The target was a bacterial adenine phosphoribosyltransferase.

Target sequence: MTNAEFNLDLNIAKIPDFPKPGIVFYDISPILEAPDLLKQTIDTLCAKAKAFEPDLIGGIDARGFLFATPIAYNLNCGSVMIRKSNKLPGEVVTEHYDLEYGSAELSIQKDRNLSGKRVLLIDDLIATGGSLSAAESLVNKAGGSVCGALCLIELTGLKGREKLDCPVDALQSYLY

Starting minibinder sequence: SAEEEVKKLKKEFNGNYSDINKFAKKMRKLIDKYEKKGDKKTADKITIATIQIVYSKMGYSIG

The two are predicted to dock like this:
Amino acid sequence: MTNAEFNLDLNIAKIPDFPKPGIVFYDISPILEAPDLLKQTIDTLCAKAKAFEPDLIGGIDARGFLFATPIAYNLNCGSVMIRKSNKLPGEVVTEHYDLEYGSAELSIQKDRNLSGKRVLLIDDLIATGGSLSAAESLVNKAGGSVCGALCLIELTGLKGREKLDCPVDALQSYLY
Amino acid sequence: SAEEEVKKLKKEFNGNYSDINKFAKKMRKLIDKYEKKGDKKTADKITIATIQIVYSKMGYSIG
């Protein structure tokens, strides 16, 4: 696929009216399945990631992992996993965040050497921003700094980027 | 309450069998219920909750 043919929007599967008219569910699986789409998506993410000058890539459970590792590989830096609770061995630092109904939490392993590291957060999608904001707090508590957050998709109507102190970028934006 | 109704549907979705389409249909009915009552604020909260639950649950792994 040439640069002139690459259009991320056309390659994101869409389920309209999900759950109601005006709300679309966005599915990135076609991007993962097609080698040229996957390559161009990762190359674009890497180009954007370089601008943040990260030392380490922080992938967010679970779909952030799909992109954090190839970015870390291409930039010659490492990655760290930011996971839902009870999925990491050893001592962890945990952050809670609110949902419309209920709460969730993320953890990072306590014994990781993040001191002085610039961490770029990676996820596939930012919606309300709670998970990314929690990840930002975890990196700070672990002694690192968050230099940015980079996602494939942003749902701008949910204003998730307003919950983060770091710069936020996305490859494709939708209102909902 | 809307909170109790959402919690019930979320629990059903997280059970032994999850079905994203069936869940979305049930949440749609709940949204419609509150829109019909004129309670747009609650309907909007349920809509956002649906987005949060589906994206949190969905993915390439079932657990």

All structures and effects described here were predicted by a structural model, and none was verified by experiment.

## Mutant 1

The first replacements were K37L/D44E/G63A. Of the old residues, only D44 had a steady contact, a salt bridge to target K20. Predicted affinity after these replacements improved, and this mutant became the parent sequence. None of the new residues touched the target consistently, but binder M58 gained a backbone hydrogen bond to target R63, so the benefit may have been indirect.

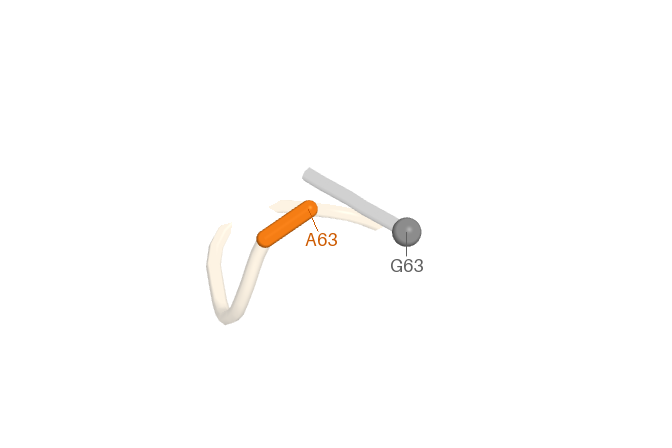
G63A, with the old binder overlaid on the new pose: old residue gray, new orange, and no target residue (otherwise blue) near enough to draw. Only one of the repeated predictions is pictured each time, with dashes for its possible hydrogen bonds; the discussion ignores those that don't recur across predictions.

## Mutant 2

E3I/R28E/T47E changed residues resting on target Y101, on P19 and K20, and on K20 and I23, respectively. Introducing them sharply decreased predicted affinity. The binder could not be placed reliably, leaving no contacts to explain the loss.

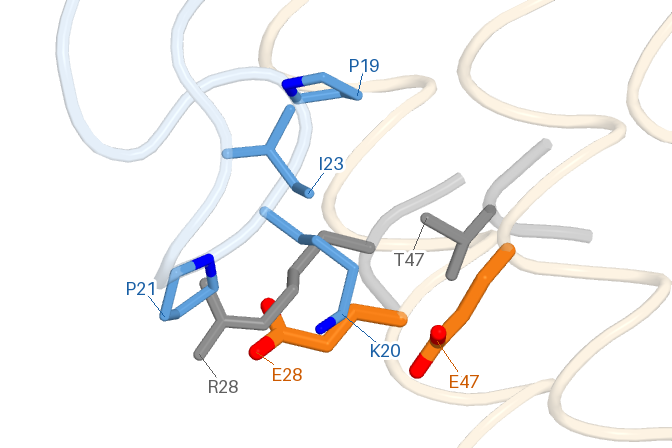
T47E and R28E with target P19, K20, P21 and I23.

## Mutant 3

Before K10M/I20G/I48A, binder K10 grazed target L99 and Y101, I20 lay against F18, and I48 against E100. This mutant was expected to weaken the complex greatly. No dependable pose emerged, perhaps because trimming both isoleucines removed packing surface and glycine destabilized helix 2.

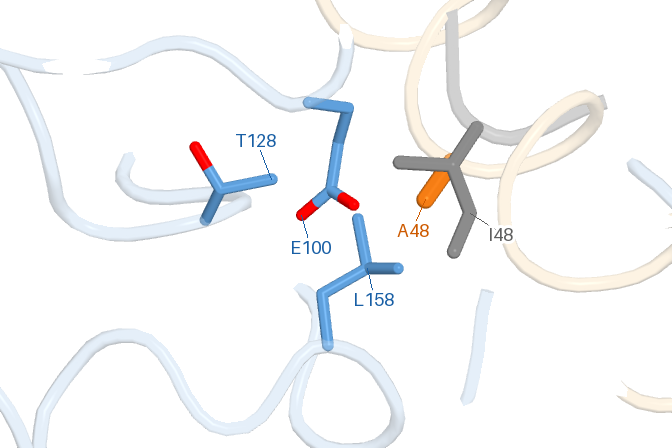
I48A with target E100, T128 and L158.

## Mutant 4

Next came E3F/Q52S/G59K. Binder Q52, in helix 3, had touched target L99 and hydrogen-bonded to T128 and the E100 backbone. E3 had met target Y101, while G59 skimmed A62 and R63. Modelled affinity afterward was reduced. F3 still met target Y101, but S52 hardly reached T128, suggesting that serine was too short to make glutamine's hydrogen bonds.

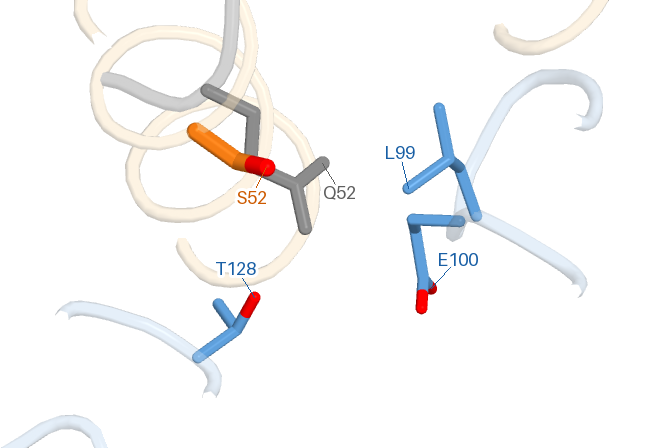
Q52S with target L99, E100 and T128.

## Mutant 5

V6I/Q52E/G59F revisited the hydrogen-bonding Q52 and lightly engaged G59, along with V6, which leaned on target Y101. Introducing these replacements decreased computed affinity. E52 kept the hydrogen bonds and F59 reached target L32, R63 and L66, but packing was lost elsewhere, on target F18, P19 and I23. A negative charge beside target E100 may also have been costly.

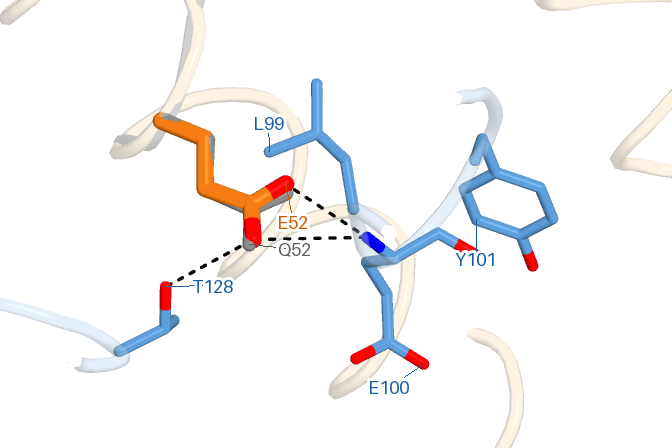
Q52E with target L99, E100, Y101 and T128.

## Mutant 6

R28F/E35Q/S56A involved R28's packing on target P19 and K20, E35's salt bridge to K20, and S56's faint contact with K84. The complex was expected to become much weaker. No convincing binding mode was found. Neutralizing the partner of target K20 or putting a rigid ring at position 28 could have contributed.

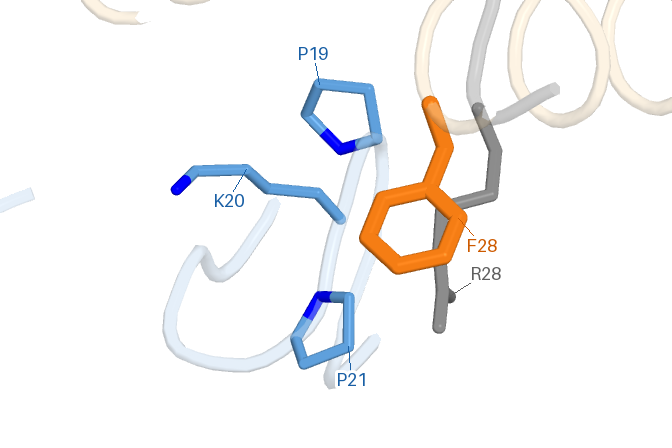
R28F with target P19, K20 and P21.

## Mutant 7

In I31F/A49L/V54A, the outgoing residues touched target P19, then E100 and Y101, then F18 and F25. Predicted affinity after the change was greatly reduced. The larger residues at 31 and 49 may have crowded the interface, though there was no trustworthy pose to check.

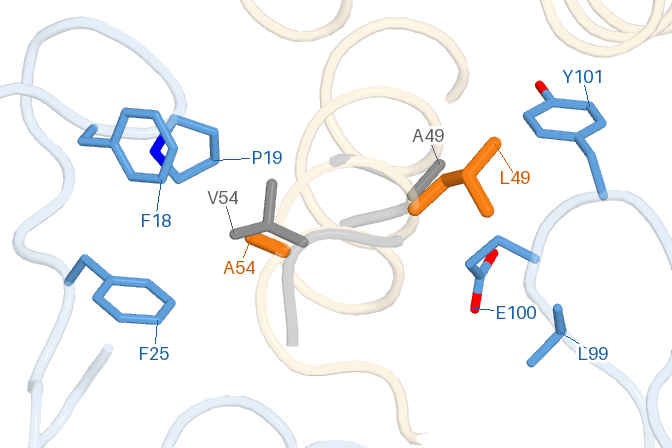
V54A and A49L with target F18, F25, E100 and Y101.

## Mutant 8

T47Y/Y55V/M58Y followed. Binder Y55 had lain against target F25 and L125 and hydrogen-bonded to the Y26 backbone. M58 also covered target F25, and T47 met K20 and I23. Introducing this set cut modelled affinity severely, and the pose became uncertain. Valine could supply neither tyrosine's reach nor its hydroxyl, plausibly part of the problem.

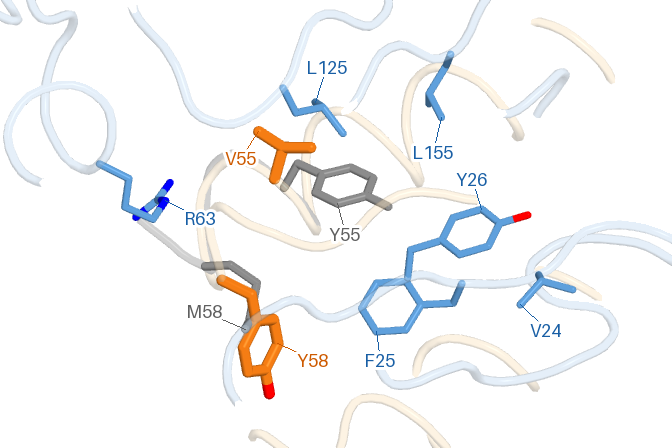
Y55V and M58Y with target F25, Y26, R63 and L125.

## Mutant 9

Before Y17R/N21K/V54A, binder Y17 had no lasting contact, N21 brushed target F18, and V54 sat on F18 and F25. These replacements were expected to strengthen the complex and joined the parent sequence. A54 retained both target rings, I20 gained F25, and T47 shifted from K20 and I23 to P19. Alanine may have let the helices settle closer. Its acceptance here pointed toward I31F or A49L as the trouble in mutant 7.

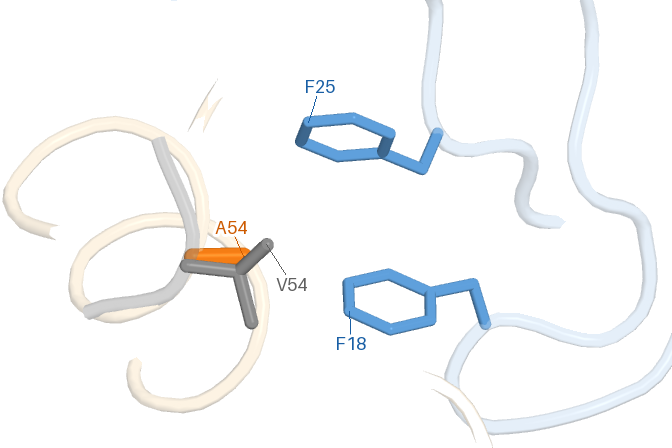
V54A with target F18 and F25.

## Mutant 10

S18D/K21R/S61D altered residues without persistent target contacts. Predicted affinity afterward was essentially unchanged, and the parent sequence was kept. R21 only grazed target I15 and neither aspartate found a partner, consistent with peripheral positions.

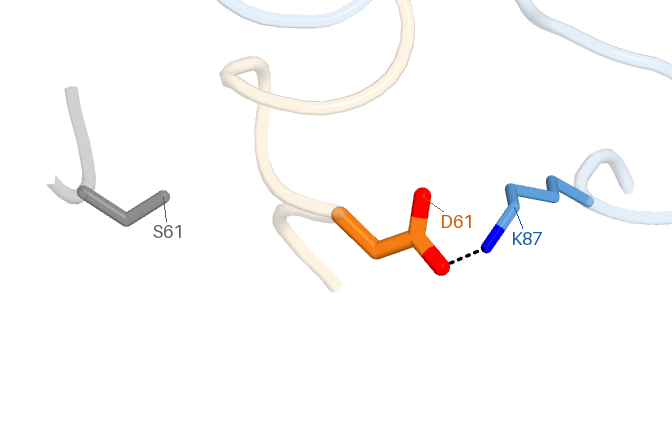
S61D with target K87, the old binder overlaid on the new pose.

## Mutant 11

A49R/Q52W/Y60N replaced the alanine against target Y101, the glutamine bonded to E100 and T128, and the tyrosine on I28 and R63. Introducing them greatly decreased computed affinity. R49 added contacts, including a hydrogen bond to the target Y101 backbone, but W52 lay on L99 and A104 without glutamine's bonds, and N60 merely skimmed A62. The losses apparently outweighed the gains.

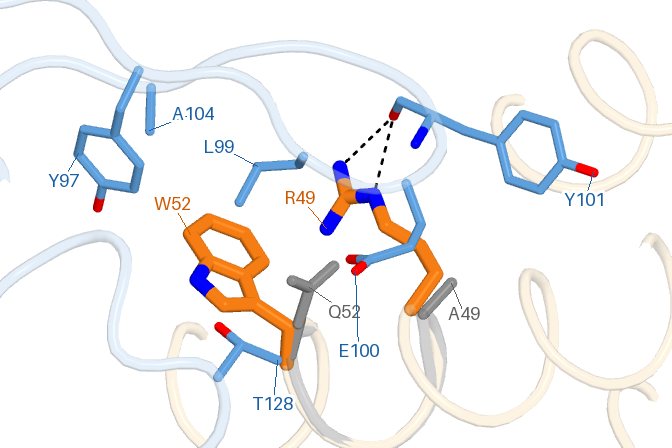
Q52W and A49R with target L99, E100, Y101, A104 and T128.

## Mutant 12

With N16K/S56M/G59D, the old N16 had no steady partner, while S56 and G59 lightly touched target K84 and R63, respectively. The mutant was expected to form a stronger complex and became the parent sequence. M56 packed against target L99 and bonded through its backbone to K84, while binder Y60 and I62 gained target D27 and L66. Methionine's hydrophobic reach probably helped, and aspartate may have suited the basic target R63 nearby.

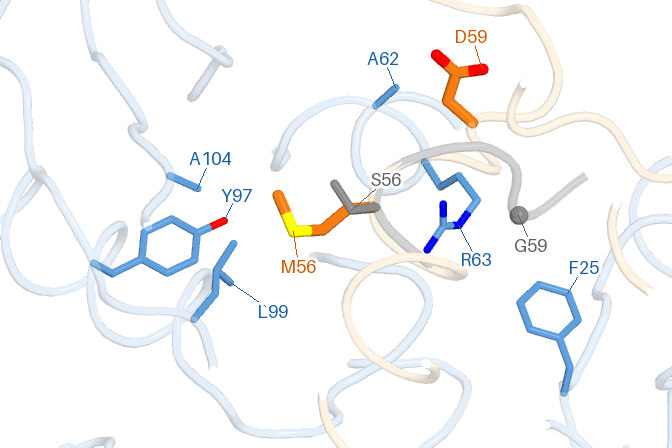
S56M and G59D with target A62, R63, Y97 and L99.

## Mutant 13

K45L/I46S/Q52F changed K45 and I46, both against target Y101, plus the glutamine bridging target E100 and T128. Predicted affinity after these replacements fell steeply. No reliable pose remained, possibly because phenylalanine could not make that bridge and serine offered target Y101 less surface.

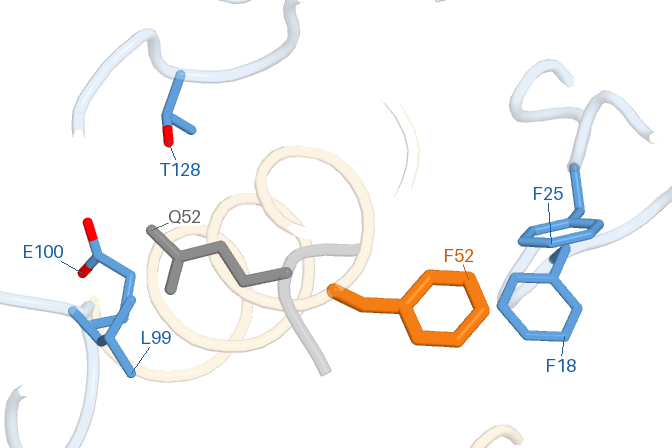
Q52F, overlaid on the earlier design's pose, with target L99, E100 and T128.

## Mutant 14

Next was R17S/R28E/Q52L. By now binder R17 formed a salt bridge with target D27, while R28 lay on P19 and K20 and Q52 held its usual bonds. Introducing the set decreased modelled affinity substantially. S17 lost the bridge, E28 touched only target P21, and L52 met T128 without hydrogen bonding. Each loss could have mattered.

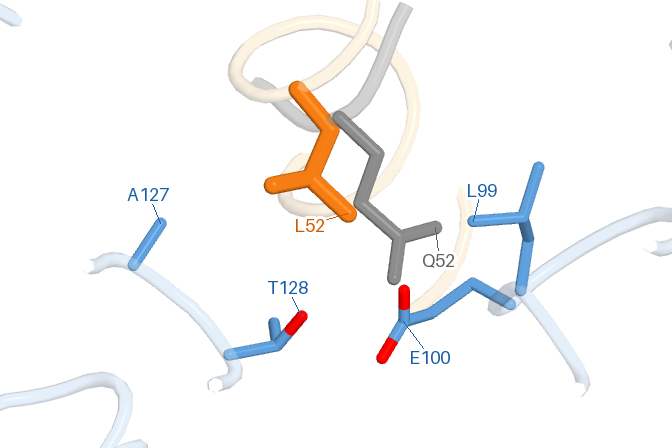
Q52L with target L99, E100, A127 and T128.

## Mutant 15

Before E3D/A24F/A54I, binder E3 touched target Y101, A24 touched F18, and A54 both F18 and F25. This combination was expected to weaken the complex. F24 reached both rings, but I54 and I20 lost target F18, and R17 lost its salt bridge. The added bulk probably disturbed a close fit.

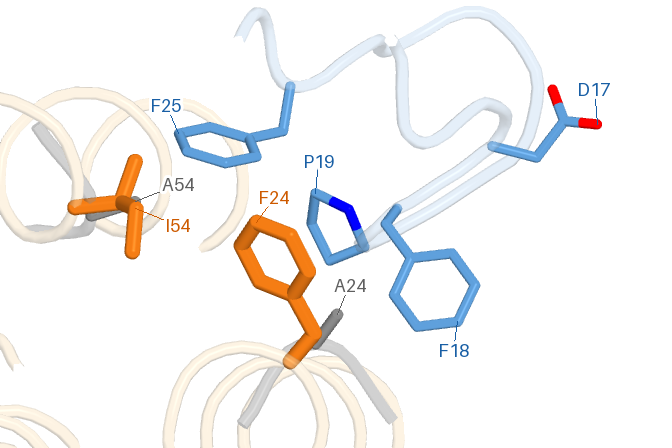
A24F and A54I with target D17, F18, P19 and F25.

## Mutant 16

In K36E/D59G/A63G, the old K36 had no stable contact, D59 brushed target A62 and R63, and A63 brushed D61, A62, R83 and K87. Computed affinity afterward was reduced. Both glycines made only glancing contacts, while binder Y55 and Y60 lost hydrogen bonds to target R63 and D27, respectively. A floppier tail was a plausible cause.

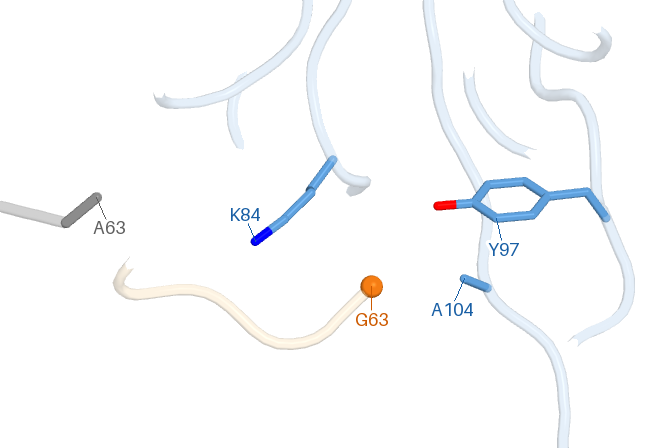
A63G with target K84, Y97 and A104, the old binder overlaid on the new pose.

## Mutant 17

A49H/Y55F/M58G changed the alanine on target Y101 and two residues on target F25, with Y55 also bonded to the Y26 backbone. Introducing these replacements markedly decreased predicted affinity, a large loss. F55 kept its packing but lacked the hydroxyl for that bond, and G58 gave up target F25. H49's new contacts around target Y101 apparently could not compensate.

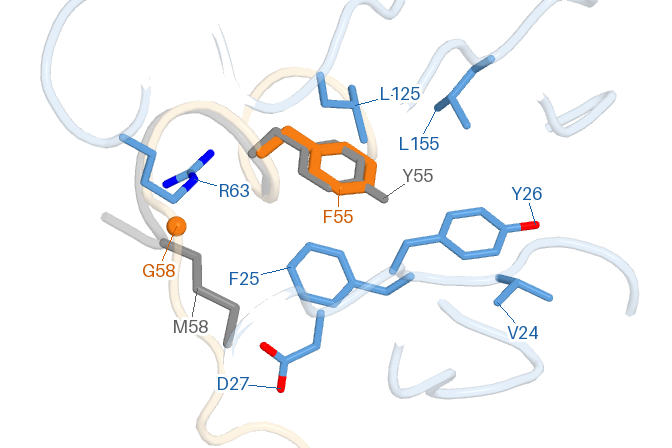
Y55F and M58G with target F25, Y26, R63 and L125.

## Mutant 18

I20L/R28M/Y60H replaced I20 on target I15, F18 and F25, R28 on P19 and K20, and Y60 on D27, I28 and R63. It was expected to leave the complex about as strong, so the parent sequence stayed. L20 and M28 preserved the packing, suggesting that position 28 needed a long, flexible chain more than a charge. H60 disengaged, perhaps offset by new salt bridges from binder D59 to target R63 and K84.

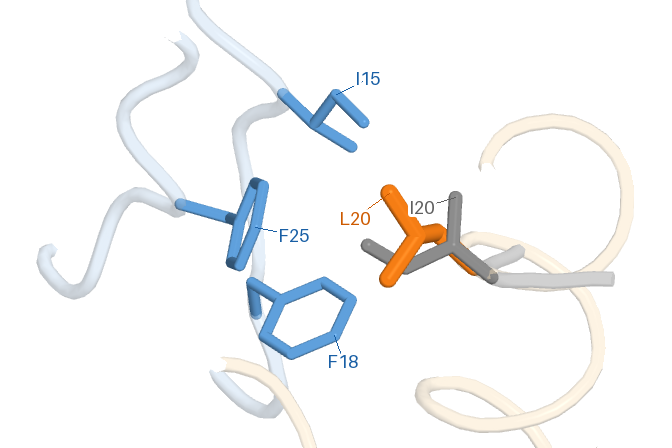
I20L with target I15, F18 and F25.

## What the predictions favored

The best design was mutant 12, carrying K37L/D44E/G63A, Y17R/N21K/V54A and N16K/S56M/G59D. It was predicted to bind far better than the start, with moderate confidence in its interface.

Final sequence: SAEEEVKKLKKEFNGKRSDIKKFAKKMRKLIDKYEKLGDKKTAEKITIATIQIAYMKMDYSIA

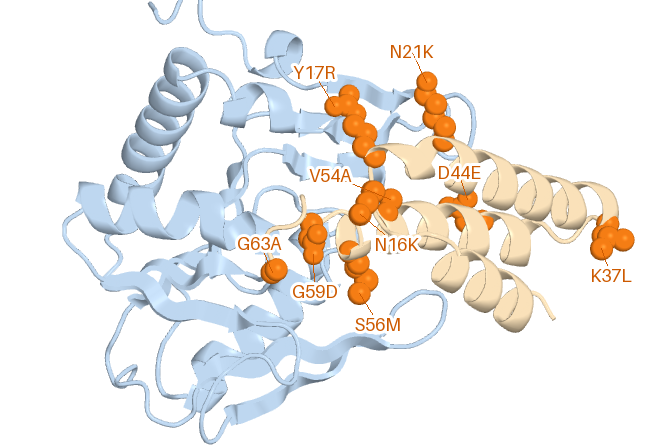
The whole final complex, with the target pale blue, the binder pale orange, and side chains differing from the start as orange spheres.

Replacements always came together, so individual preferences remained inferences. The predictions favored two polar anchors on binder helix 3: a neutral Q52 bonding to target T128 and the E100 backbone, and Y55 covering target F25 and L125 while bonding to the Y26 backbone. Every mutant altering either fared worse.

Target F18 and F25 were best served by alanines at binder 24 and 54, an aliphatic residue at 20, and M58. Target Y101 suited a small A49 alongside binder E3, V6, K45 and I46. For target P19 and K20, the predictions favored arginine or methionine at binder 28, with I31, T47 and an acidic E35. At the edges, they favored M56 on target L99, R17 opposite target D27, and D59 near target R63.

The changes to avoid, by these predictions, were bulk at binder 24, 49 or 54, glutamate or an aromatic ring at 28, glycine at 20 or in the tail, and anything that gave up the hydrogen bonds of Q52 or Y55.